# Design Review: A Minibinder Against a HEPN Domain-Containing Protein

## The target and its site

The target is a HEPN domain-containing protein from Promicromonosporaceae, and the sequence used here may be only one domain of it. The binder is a minibinder of 64 residues. The structures and binding outcomes in this review are all computational predictions; they were computed, not measured.

Target sequence: MNSAREPGTTGIAWRPDAPATAYLLERGQIEQVNANPGHALAILAEARKHLGSAQLLATTDDVAAAFVMAYDAARKALAAMLAVQGLRAKGGDGGHRVLGELMQAQLPEDKRLLREFDWMRQKRNDTEYREENRPTATTDDVTDAIPAAERIVELGERFVEEINRRSASPRDISRLTSTNP

Starting binder sequence: DDESEDMEVYMRFLRFHNRVDENDPAAAEADRLLDRLDRDPGDPDLAREAREIMRRYEERKRRR

Predicted complex (target, then binder):
Amino acid sequence: MNSAREPGTTGIAWRPDAPATAYLLERGQIEQVNANPGHALAILAEARKHLGSAQLLATTDDVAAAFVMAYDAARKALAAMLAVQGLRAKGGDGGHRVLGELMQAQLPEDKRLLREFDWMRQKRNDTEYREENRPTATTDDVTDAIPAAERIVELGERFVEEINRRSASPRDISRLTSTNP
Amino acid sequence: DDESEDMEVYMRFLRFHNRVDENDPAAAEADRLLDRLDRDPGDPDLAREAREIMRRYEERKRRR
Repeated sequence: MNSAREPGTTGIAWRPDAPATAYLLERGQIEQVNANPGHALAILAEARKHLGSAQLLATTDDVAAAFVMAYDAARKALAAMLAVQGLRAKGGDGGHRVLGELMQAQLPEDKRLLREFDWMRQKRNDTEYREENRPTATTDDVTDAIPAAERIVELGERFVEEINRRSASPRDISRLTSTNP
Repeated sequence: DDESEDMEVYMRFLRFHNRVDENDPAAAEADRLLDRLDRDPGDPDLAREAREIMRRYEERKRRR
């Protein structure tokens, strides 16, 4: 017995039927696809790798690359959270915004953390999407972005693990087939 | 332009909100402002109020 036995994982306060889910589907900004638990886990593994790359790059003078990798890790974590639900954001920068919008609506207790993605996305747009005479990502941006991305990846890992657990649990199947009060 | 300036202020404010001292009055002020932004993103006063919250916070920190 080498580690403390933990009781079941704290439930995620997930609202899959938040009005935004139906709204974004209806507008064609997200689409329904086959849920693929293995795919969601693969995306999270890439997110974790990119977070590690951001941390390494942050020790160099390539601050812009460190920021891009931190942003990409957070984005991939959000994409994995959709993928485990059988959802996918439709293309382009609008697709990145939709990731944050949907997960903020479905996880209202995590909204404060998930808003970190909003400012990181805007910063990424200012440095890549729009041709502007604005400064590139700064050391301060990376200092803020890497811990935020790590927390978003951790949330994504907990979320995907919980959803996969519910899908595989015999209790979930029993609950669907049993009559209750 | 004005929309671009407001967007920059809001992005700074989101970042500020996650780093503000929880014991400072700005923490509750930021919670309330962001709730208002969610309900009425077009309210023209929100960017000004966000700037003021951040300014007062920075002044208090300098005096400590």

The site lies on helices of the target and is rich in charge. Lys111, Arg112, Arg115 and Lys123 supply positive charge, while Glu116, Asp118, Asp140, Asp141 and Asp144 supply negative charge. Trp119, Gln122 and Ala148 complete the surface.

In the starting model, the binder's first helix did most of the work. Its Met11 lay against the target's Asp118, Trp119 and Gln122, and its Leu14 covered Arg115. Binder Arg15 paired with Asp141 and Asp144, and binder Arg19 with Glu116 and Asp144. His17 and Asn18 both engaged Arg112. From the second helix, Leu34 sat on Arg115 and Asp38 formed salt bridges with Lys111 and Arg115.

## The variants

### Asparagine 18 to glutamine, with leucine 34 to aspartate

Probably, this pair of mutations left the binder holding the target much less tightly, so the starting design remained the current lead. Asn18, on the first helix, had used its side chain to hydrogen-bond to Arg112, including that residue's backbone, and had also touched Glu116. Leu34, on the second helix, had rested on Arg115. The variant's placement on the target was too uncertain for new contacts to be read. Glutamine keeps the amide but is longer, which may have suited the position poorly; the pair cannot show which mutation mattered more.

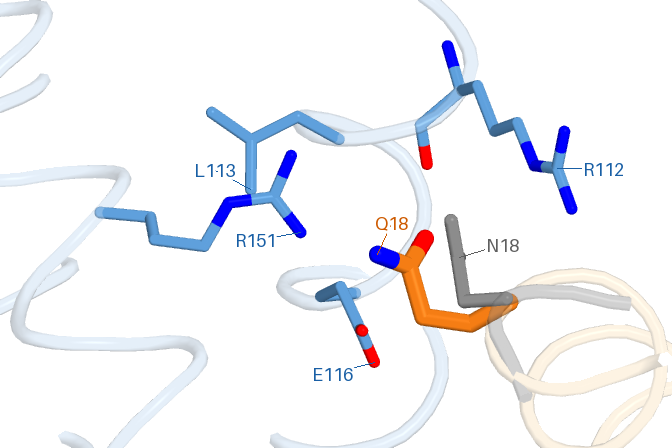
Asparagine 18 to glutamine, with the old side chain in gray, the new one in orange and target residues Arg112, Leu113, Glu116 and Arg151 in blue, the variant laid onto the earlier design's pose. These views use one predicted model apiece and draw its polar contacts as dashes; the discussion ignores those that don't recur across predictions.

### Aspartate 35 to glutamate

According to the prediction, the aspartate 35 to glutamate variant bound the target about as well as the current lead, and it was not carried forward. Residue 35 is on the binder's second helix. Neither the original aspartate nor the glutamate held a lasting contact with the target. The mutation also kept the negative charge and added only a little length, so a neutral result is unsurprising.

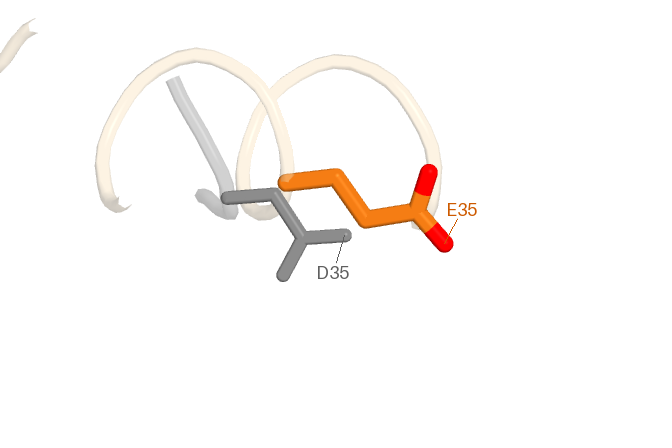
Aspartate 35 to glutamate, with no target residue close enough to be drawn.

### Arginine 19 to glutamate, with aspartate 38 to glutamine

In the event of these two mutations, affinity for the target would probably decrease by a large margin, and the current lead stayed in place. Arg19 had formed salt bridges with the target's Glu116 and Asp144, and its side chain had hydrogen-bonded to the backbone of Asp144. Asp38 had paired with Lys111 and Arg115. No dependable arrangement emerged for the variant. The likely problem is charge: glutamate would put a negative group among negative residues, while glutamine would give up Asp38's charge. Their separate shares are unknown.

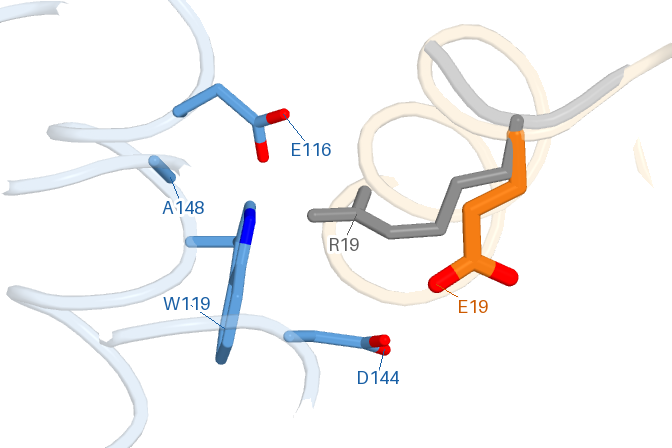
Arginine 19 to glutamate, laid onto the earlier design's pose, with target residues Glu116, Trp119, Asp144 and Ala148.

### Arginine 19 to lysine, with leucine 34 to methionine

Given these mutations, the variant was expected to fall far short of the current lead in binding the target, and it was set aside. Lysine preserves the positive charge of Arg19, and methionine preserves the largely nonpolar character of Leu34 over Arg115. Even so, the model could not settle on a trustworthy interface. One inference is that positive charge alone does not replace arginine, whose larger head group can make more hydrogen bonds. The change at Leu34 may equally have contributed.

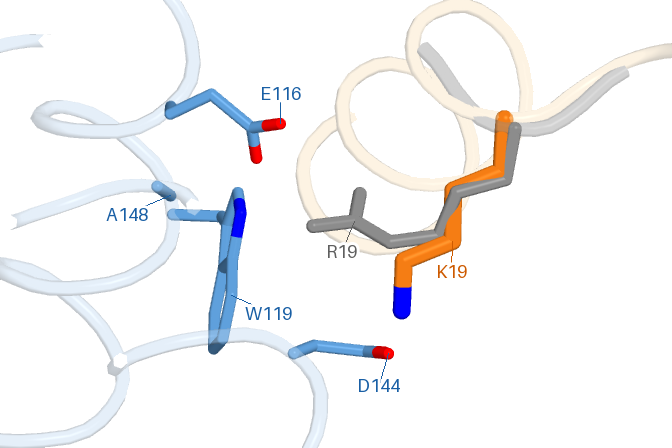
Arginine 19 to lysine, laid onto the earlier design's pose, with target residues Glu116, Trp119, Asp144 and Ala148.

### Asparagine 18 to proline, with arginine 19 to proline

Following the two proline mutations, the complex with the target was predicted to be much less stable, and the current lead did not change. The mutations removed Asn18's side-chain hydrogen bonds to Arg112 and Arg19's salt bridges to Glu116 and Asp144. Proline also fits poorly within a helix, so two in a row probably disturbed the first helix itself. The variant's pose was too unsure to test that idea.

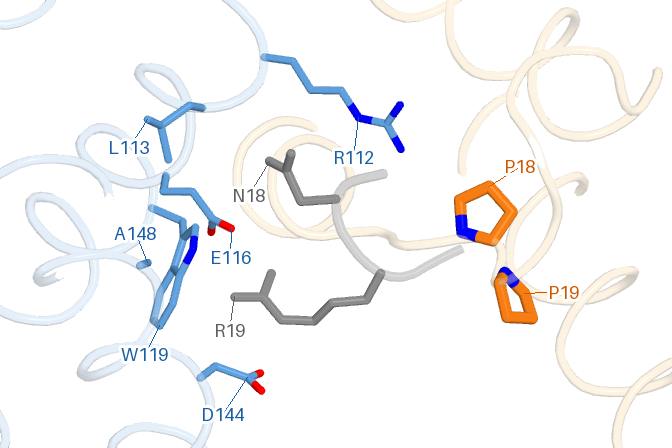
Asparagine 18 to proline and arginine 19 to proline, laid onto the earlier design's pose, with target residues Arg112, Leu113, Glu116, Trp119, Asp144 and Ala148.

### Arginine 19 to methionine

Probably, arginine 19 to methionine left the binder gripping the target much less tightly, and the current lead was kept. This mutation was made alone, so the predicted loss belongs to position 19. Methionine is a long side chain but carries no charge, and it cannot replace the salt bridges to Glu116 and Asp144. That loss of charge is the simplest explanation, although the variant's own contacts could not be read with confidence.

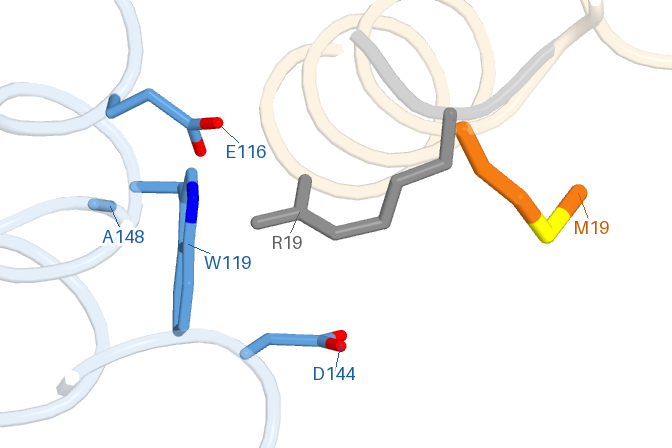
Arginine 19 to methionine, laid onto the earlier design's pose, with target residues Glu116, Trp119, Asp144 and Ala148.

### Leucine 14 to valine

According to the prediction, the leucine 14 to valine variant bound the target better than the current lead and so replaced it. Residue 14 is on the first helix, where both leucine and the smaller valine lay against Arg115. Nearby, Asn18 lost one hydrogen bond to Arg112 but kept the one to that residue's backbone. The contacts therefore do not explain the gain. They show only that a smaller nonpolar side chain could still cover Arg115.

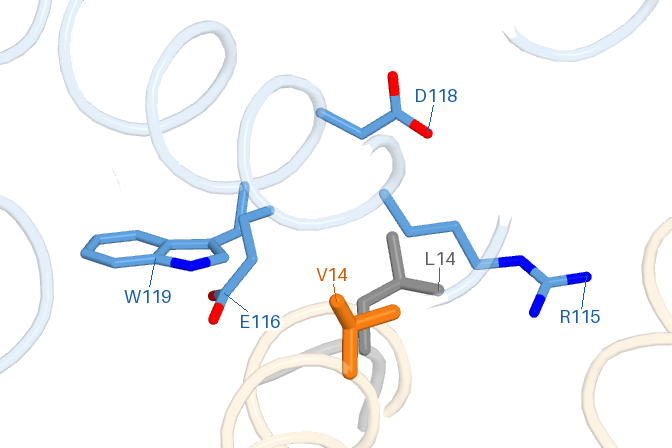
Leucine 14 to valine, with target residues Arg115, Glu116, Asp118 and Trp119.

### Valine 14 to isoleucine, histidine 17 to glycine, and aspartate 35 to glutamate

In the event of these three mutations, affinity for the target would probably increase, and the variant became the current lead. Isoleucine 14 stayed against Arg115. Glycine 17 lost the histidine side chain's contact with Arg112 but kept the hydrogen bond from its own backbone. Glutamate 35, like the aspartate before it, made only marginal contact with Arg115. Elsewhere, Asn18 gained a hydrogen bond to Glu116, and the binder's Asp31 gained a salt bridge with Arg112. The new pairing of opposite charges may have helped, but credit cannot be divided among the three mutations.

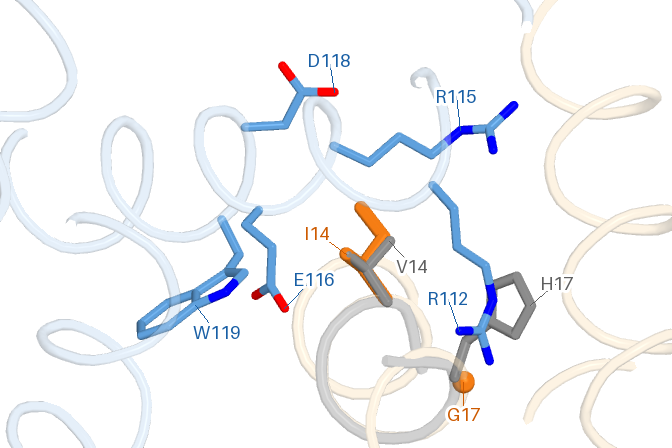
Valine 14 to isoleucine and histidine 17 to glycine, with target residues Arg112, Arg115, Glu116, Asp118 and Trp119.

### Glutamate 8 to aspartate, asparagine 18 to aspartate, and leucine 34 to alanine

Given these mutations, the variant was expected to fall far short of the current lead in binding the target, and it was dropped. The binder took up a different pose. Aspartate 8 gained a hydrogen bond to Trp119 and a salt bridge with Lys123, where Glu8 had no lasting contact. Aspartate 18, however, lost Asn18's contacts with Arg112 and Glu116, and alanine 34 only grazed Arg112 instead of covering Arg115. The new contacts apparently did not make up for those losses, though the three effects cannot be separated.

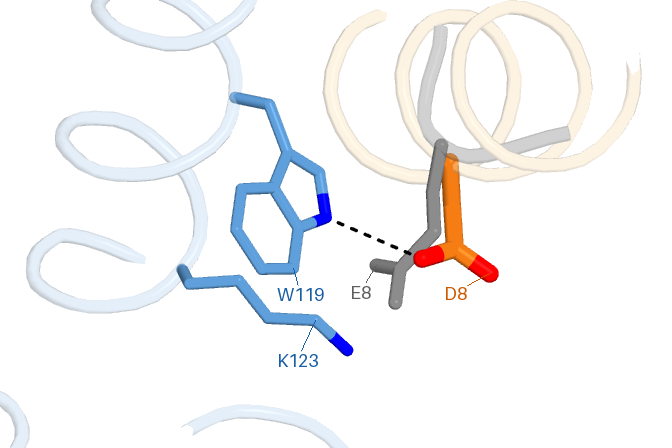
Glutamate 8 to aspartate, with the old binder laid onto the new pose and target residues Trp119 and Lys123.

### Methionine 7 to leucine, arginine 15 to serine, and arginine 19 to phenylalanine

Following these three mutations, the complex with the target was predicted to be much less stable, leaving the current lead in place. Met7 had touched Gln122. Arg15 had lain against Trp119 and paired with Asp141 and Asp144, despite the nearby like charge of Lys123. Arg19 had paired with Glu116 and Asp144. The variant gave no reliable interface to inspect. Replacing two arginines with uncharged residues beside so many acids is a probable cause, but the contribution of each mutation is unresolved.

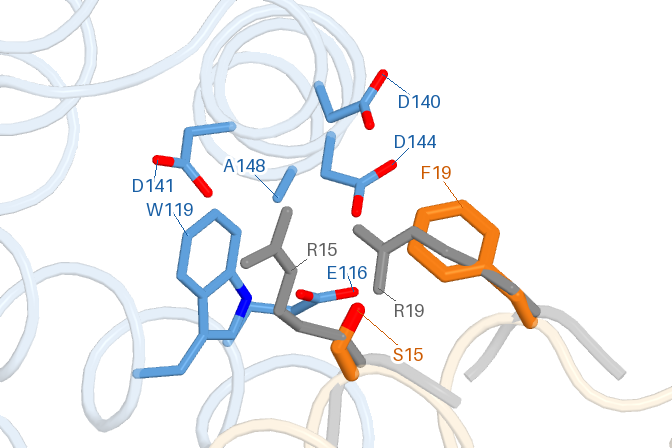
Arginine 15 to serine and arginine 19 to phenylalanine, laid onto the earlier design's pose, with target residues Glu116, Trp119, Asp140, Asp141, Asp144 and Ala148.

### Isoleucine 14 to tyrosine, with leucine 34 to aspartate

Probably, this pair left the binder attached to the target much less tightly, and the current lead stood. Tyrosine 14 reached both Arg112 and Arg115, while aspartate 34 exchanged Leu34's contact with Arg115 for a salt bridge with Arg112. Asn18 also gained a hydrogen bond to Arg112. On contacts alone this looks favorable, so they do not explain the loss. The binder did shift on the target, and tyrosine's bulk may have contributed to that.

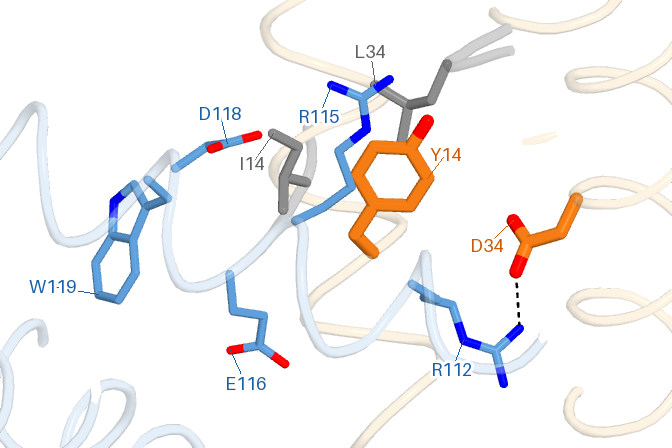
Isoleucine 14 to tyrosine and leucine 34 to aspartate, with target residues Arg112, Arg115, Glu116, Asp118 and Trp119.

### Aspartate 1 to asparagine, with arginine 32 to alanine

According to the prediction, this variant bound the target better than the current lead, and it took over that role. Residue 1 is in a loop at the start of the binder, and residue 32 is on the second helix. Neither touched the target steadily before or after mutation. One negative and one positive charge were removed, but no direct contact accounts for the gain, and the two mutations were not tested apart.

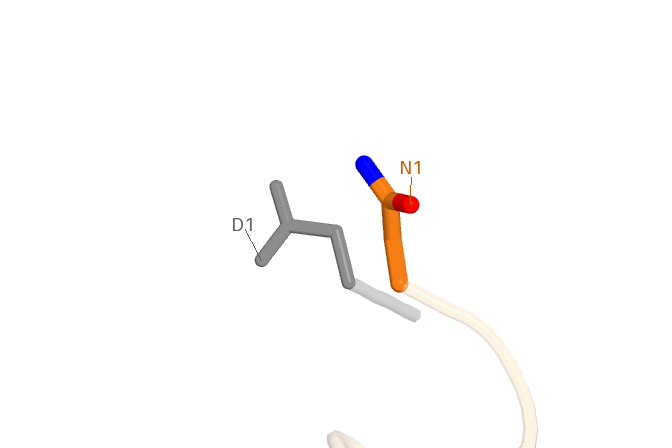
Aspartate 1 to asparagine, with no target residue close enough to be drawn.

### Methionine 11 to phenylalanine, with glutamate 35 to aspartate

In the event of these mutations, affinity for the target would probably decrease, and the current lead was retained. Phenylalanine 11 still met Trp119 and Gln122 but lost Met11's contact with Asp118. In the current lead's model, Glu35 formed salt bridges with both Lys111 and Arg115; the shorter aspartate kept only the one to Arg115. Either loss could have mattered, and this variant alone cannot distinguish them.

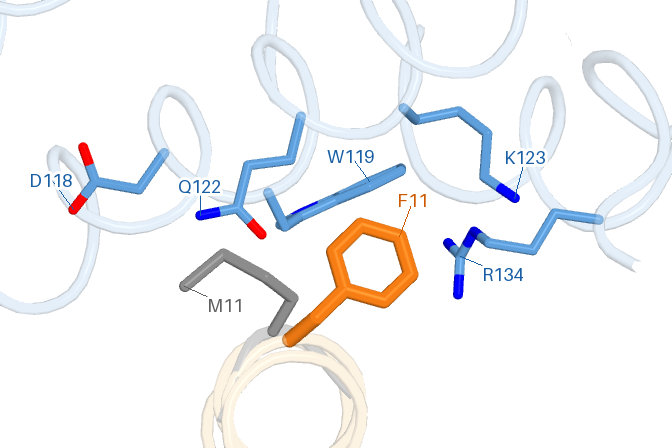
Methionine 11 to phenylalanine, with target residues Asp118, Trp119, Gln122, Lys123 and Arg134.

### Asparagine 18 to glutamine, leucine 34 to asparagine, and glutamate 35 to aspartate

Given these mutations, the variant was expected to fall far short of the current lead in binding the target, and it was not kept. Asn18 had bonded to the backbone of Arg112 and to Glu116, Leu34 had covered Arg115, and Glu35 had paired with Lys111 and Arg115. The predicted placement was again unreliable. Swapping nonpolar Leu34 for polar asparagine may have weakened the cover over Arg115, but the longer side chain at position 18 is also a candidate.

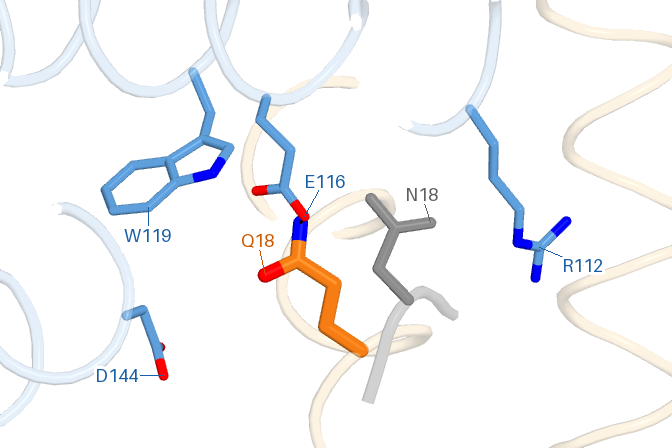
Asparagine 18 to glutamine, with target residues Arg112, Glu116, Trp119 and Asp144.

### Glutamate 35 to aspartate

Following glutamate 35 to aspartate alone, the complex with the target was predicted to be about equally stable, so the current lead was unchanged. Aspartate kept the salt bridge with Arg115 and lost the one with Lys111. Retaining the negative charge probably preserved most of what this position offers. The result also suggests that phenylalanine 11 was the main source of the earlier loss when these two mutations were combined.

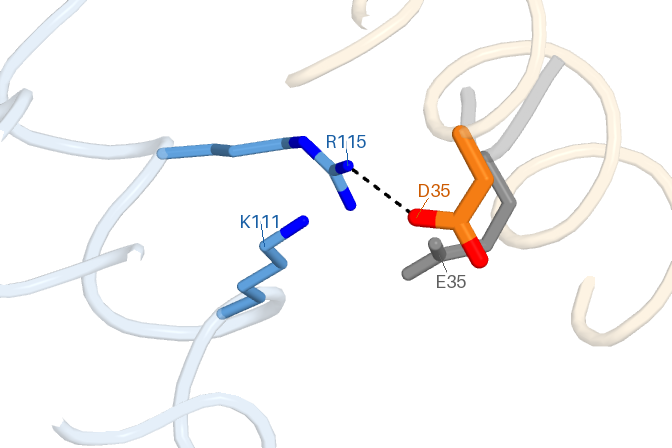
Glutamate 35 to aspartate, with target residues Lys111 and Arg115.

### Isoleucine 14 to valine, arginine 15 to tyrosine, and glutamate 35 to serine

Probably, these three mutations left the binder holding the target much less tightly, and the current lead was not replaced. Ile14 had covered Arg115, Arg15 had paired with Asp141 and Asp144, and Glu35 had paired with Lys111 and Arg115. No interface could be assigned with confidence. Tyrosine and serine both discard a charge that had an opposite partner on the target, which is a reasonable explanation, though not one isolated here.

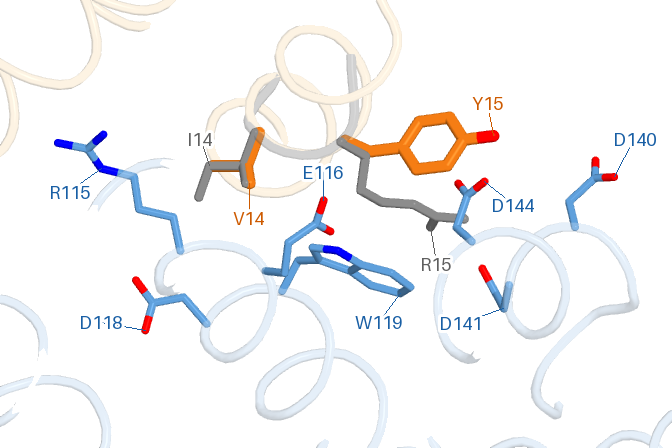
Isoleucine 14 to valine and arginine 15 to tyrosine, laid onto the earlier design's pose, with target residues Arg115, Glu116, Asp118, Trp119, Asp140, Asp141 and Asp144.

## The final design

The best design overall was the variant that added aspartate 1 to asparagine and arginine 32 to alanine. It also carried isoleucine 14, glycine 17 and glutamate 35, and was predicted to bind far better than the starting design.

Final binder sequence: NDESEDMEVYMRFIRFGNRVDENDPAAAEADALLERLDRDPGDPDLAREAREIMRRYEERKRRR

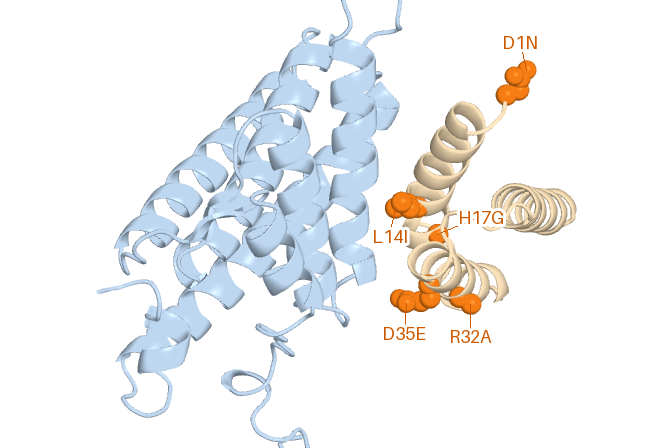
The whole final complex, with the target in pale blue, the binder in pale orange and the side chains that differ from the start shown as orange spheres.

## What this target wants from a binder

The predictions favor a binder whose charges mirror those of the site. On the first helix, arginine 19 should face Glu116 and Asp144. This is the best-supported lesson, because methionine alone brought a large predicted loss. Arginine 15 appears to play a similar role toward Asp141 and Asp144, though it was changed only alongside other residues.

On the second helix, acidic side chains at positions 31, 35 and 38 suit Lys111, Arg112 and Arg115. Aspartate and glutamate performed about equally at position 35, while aspartates 31 and 38 supply further salt bridges in the final model.

Between these charged groups, position 14 favors a compact nonpolar side chain over Arg115. Valine improved on leucine when tested alone, and isoleucine worked in a successful combination. Methionine 11 seems preferable to phenylalanine, and leucine 34 is best kept, although its replacements were never tested alone. Asparagine 18 also looks worth keeping, with the same reservation. Glycine appears acceptable at position 17, where the backbone still bonds to Arg112.

The predictions advise against removing arginine 19's charge, placing prolines in the first helix, or judging a mutation by its new contacts alone. Some variants gained contacts and were still predicted to bind much worse.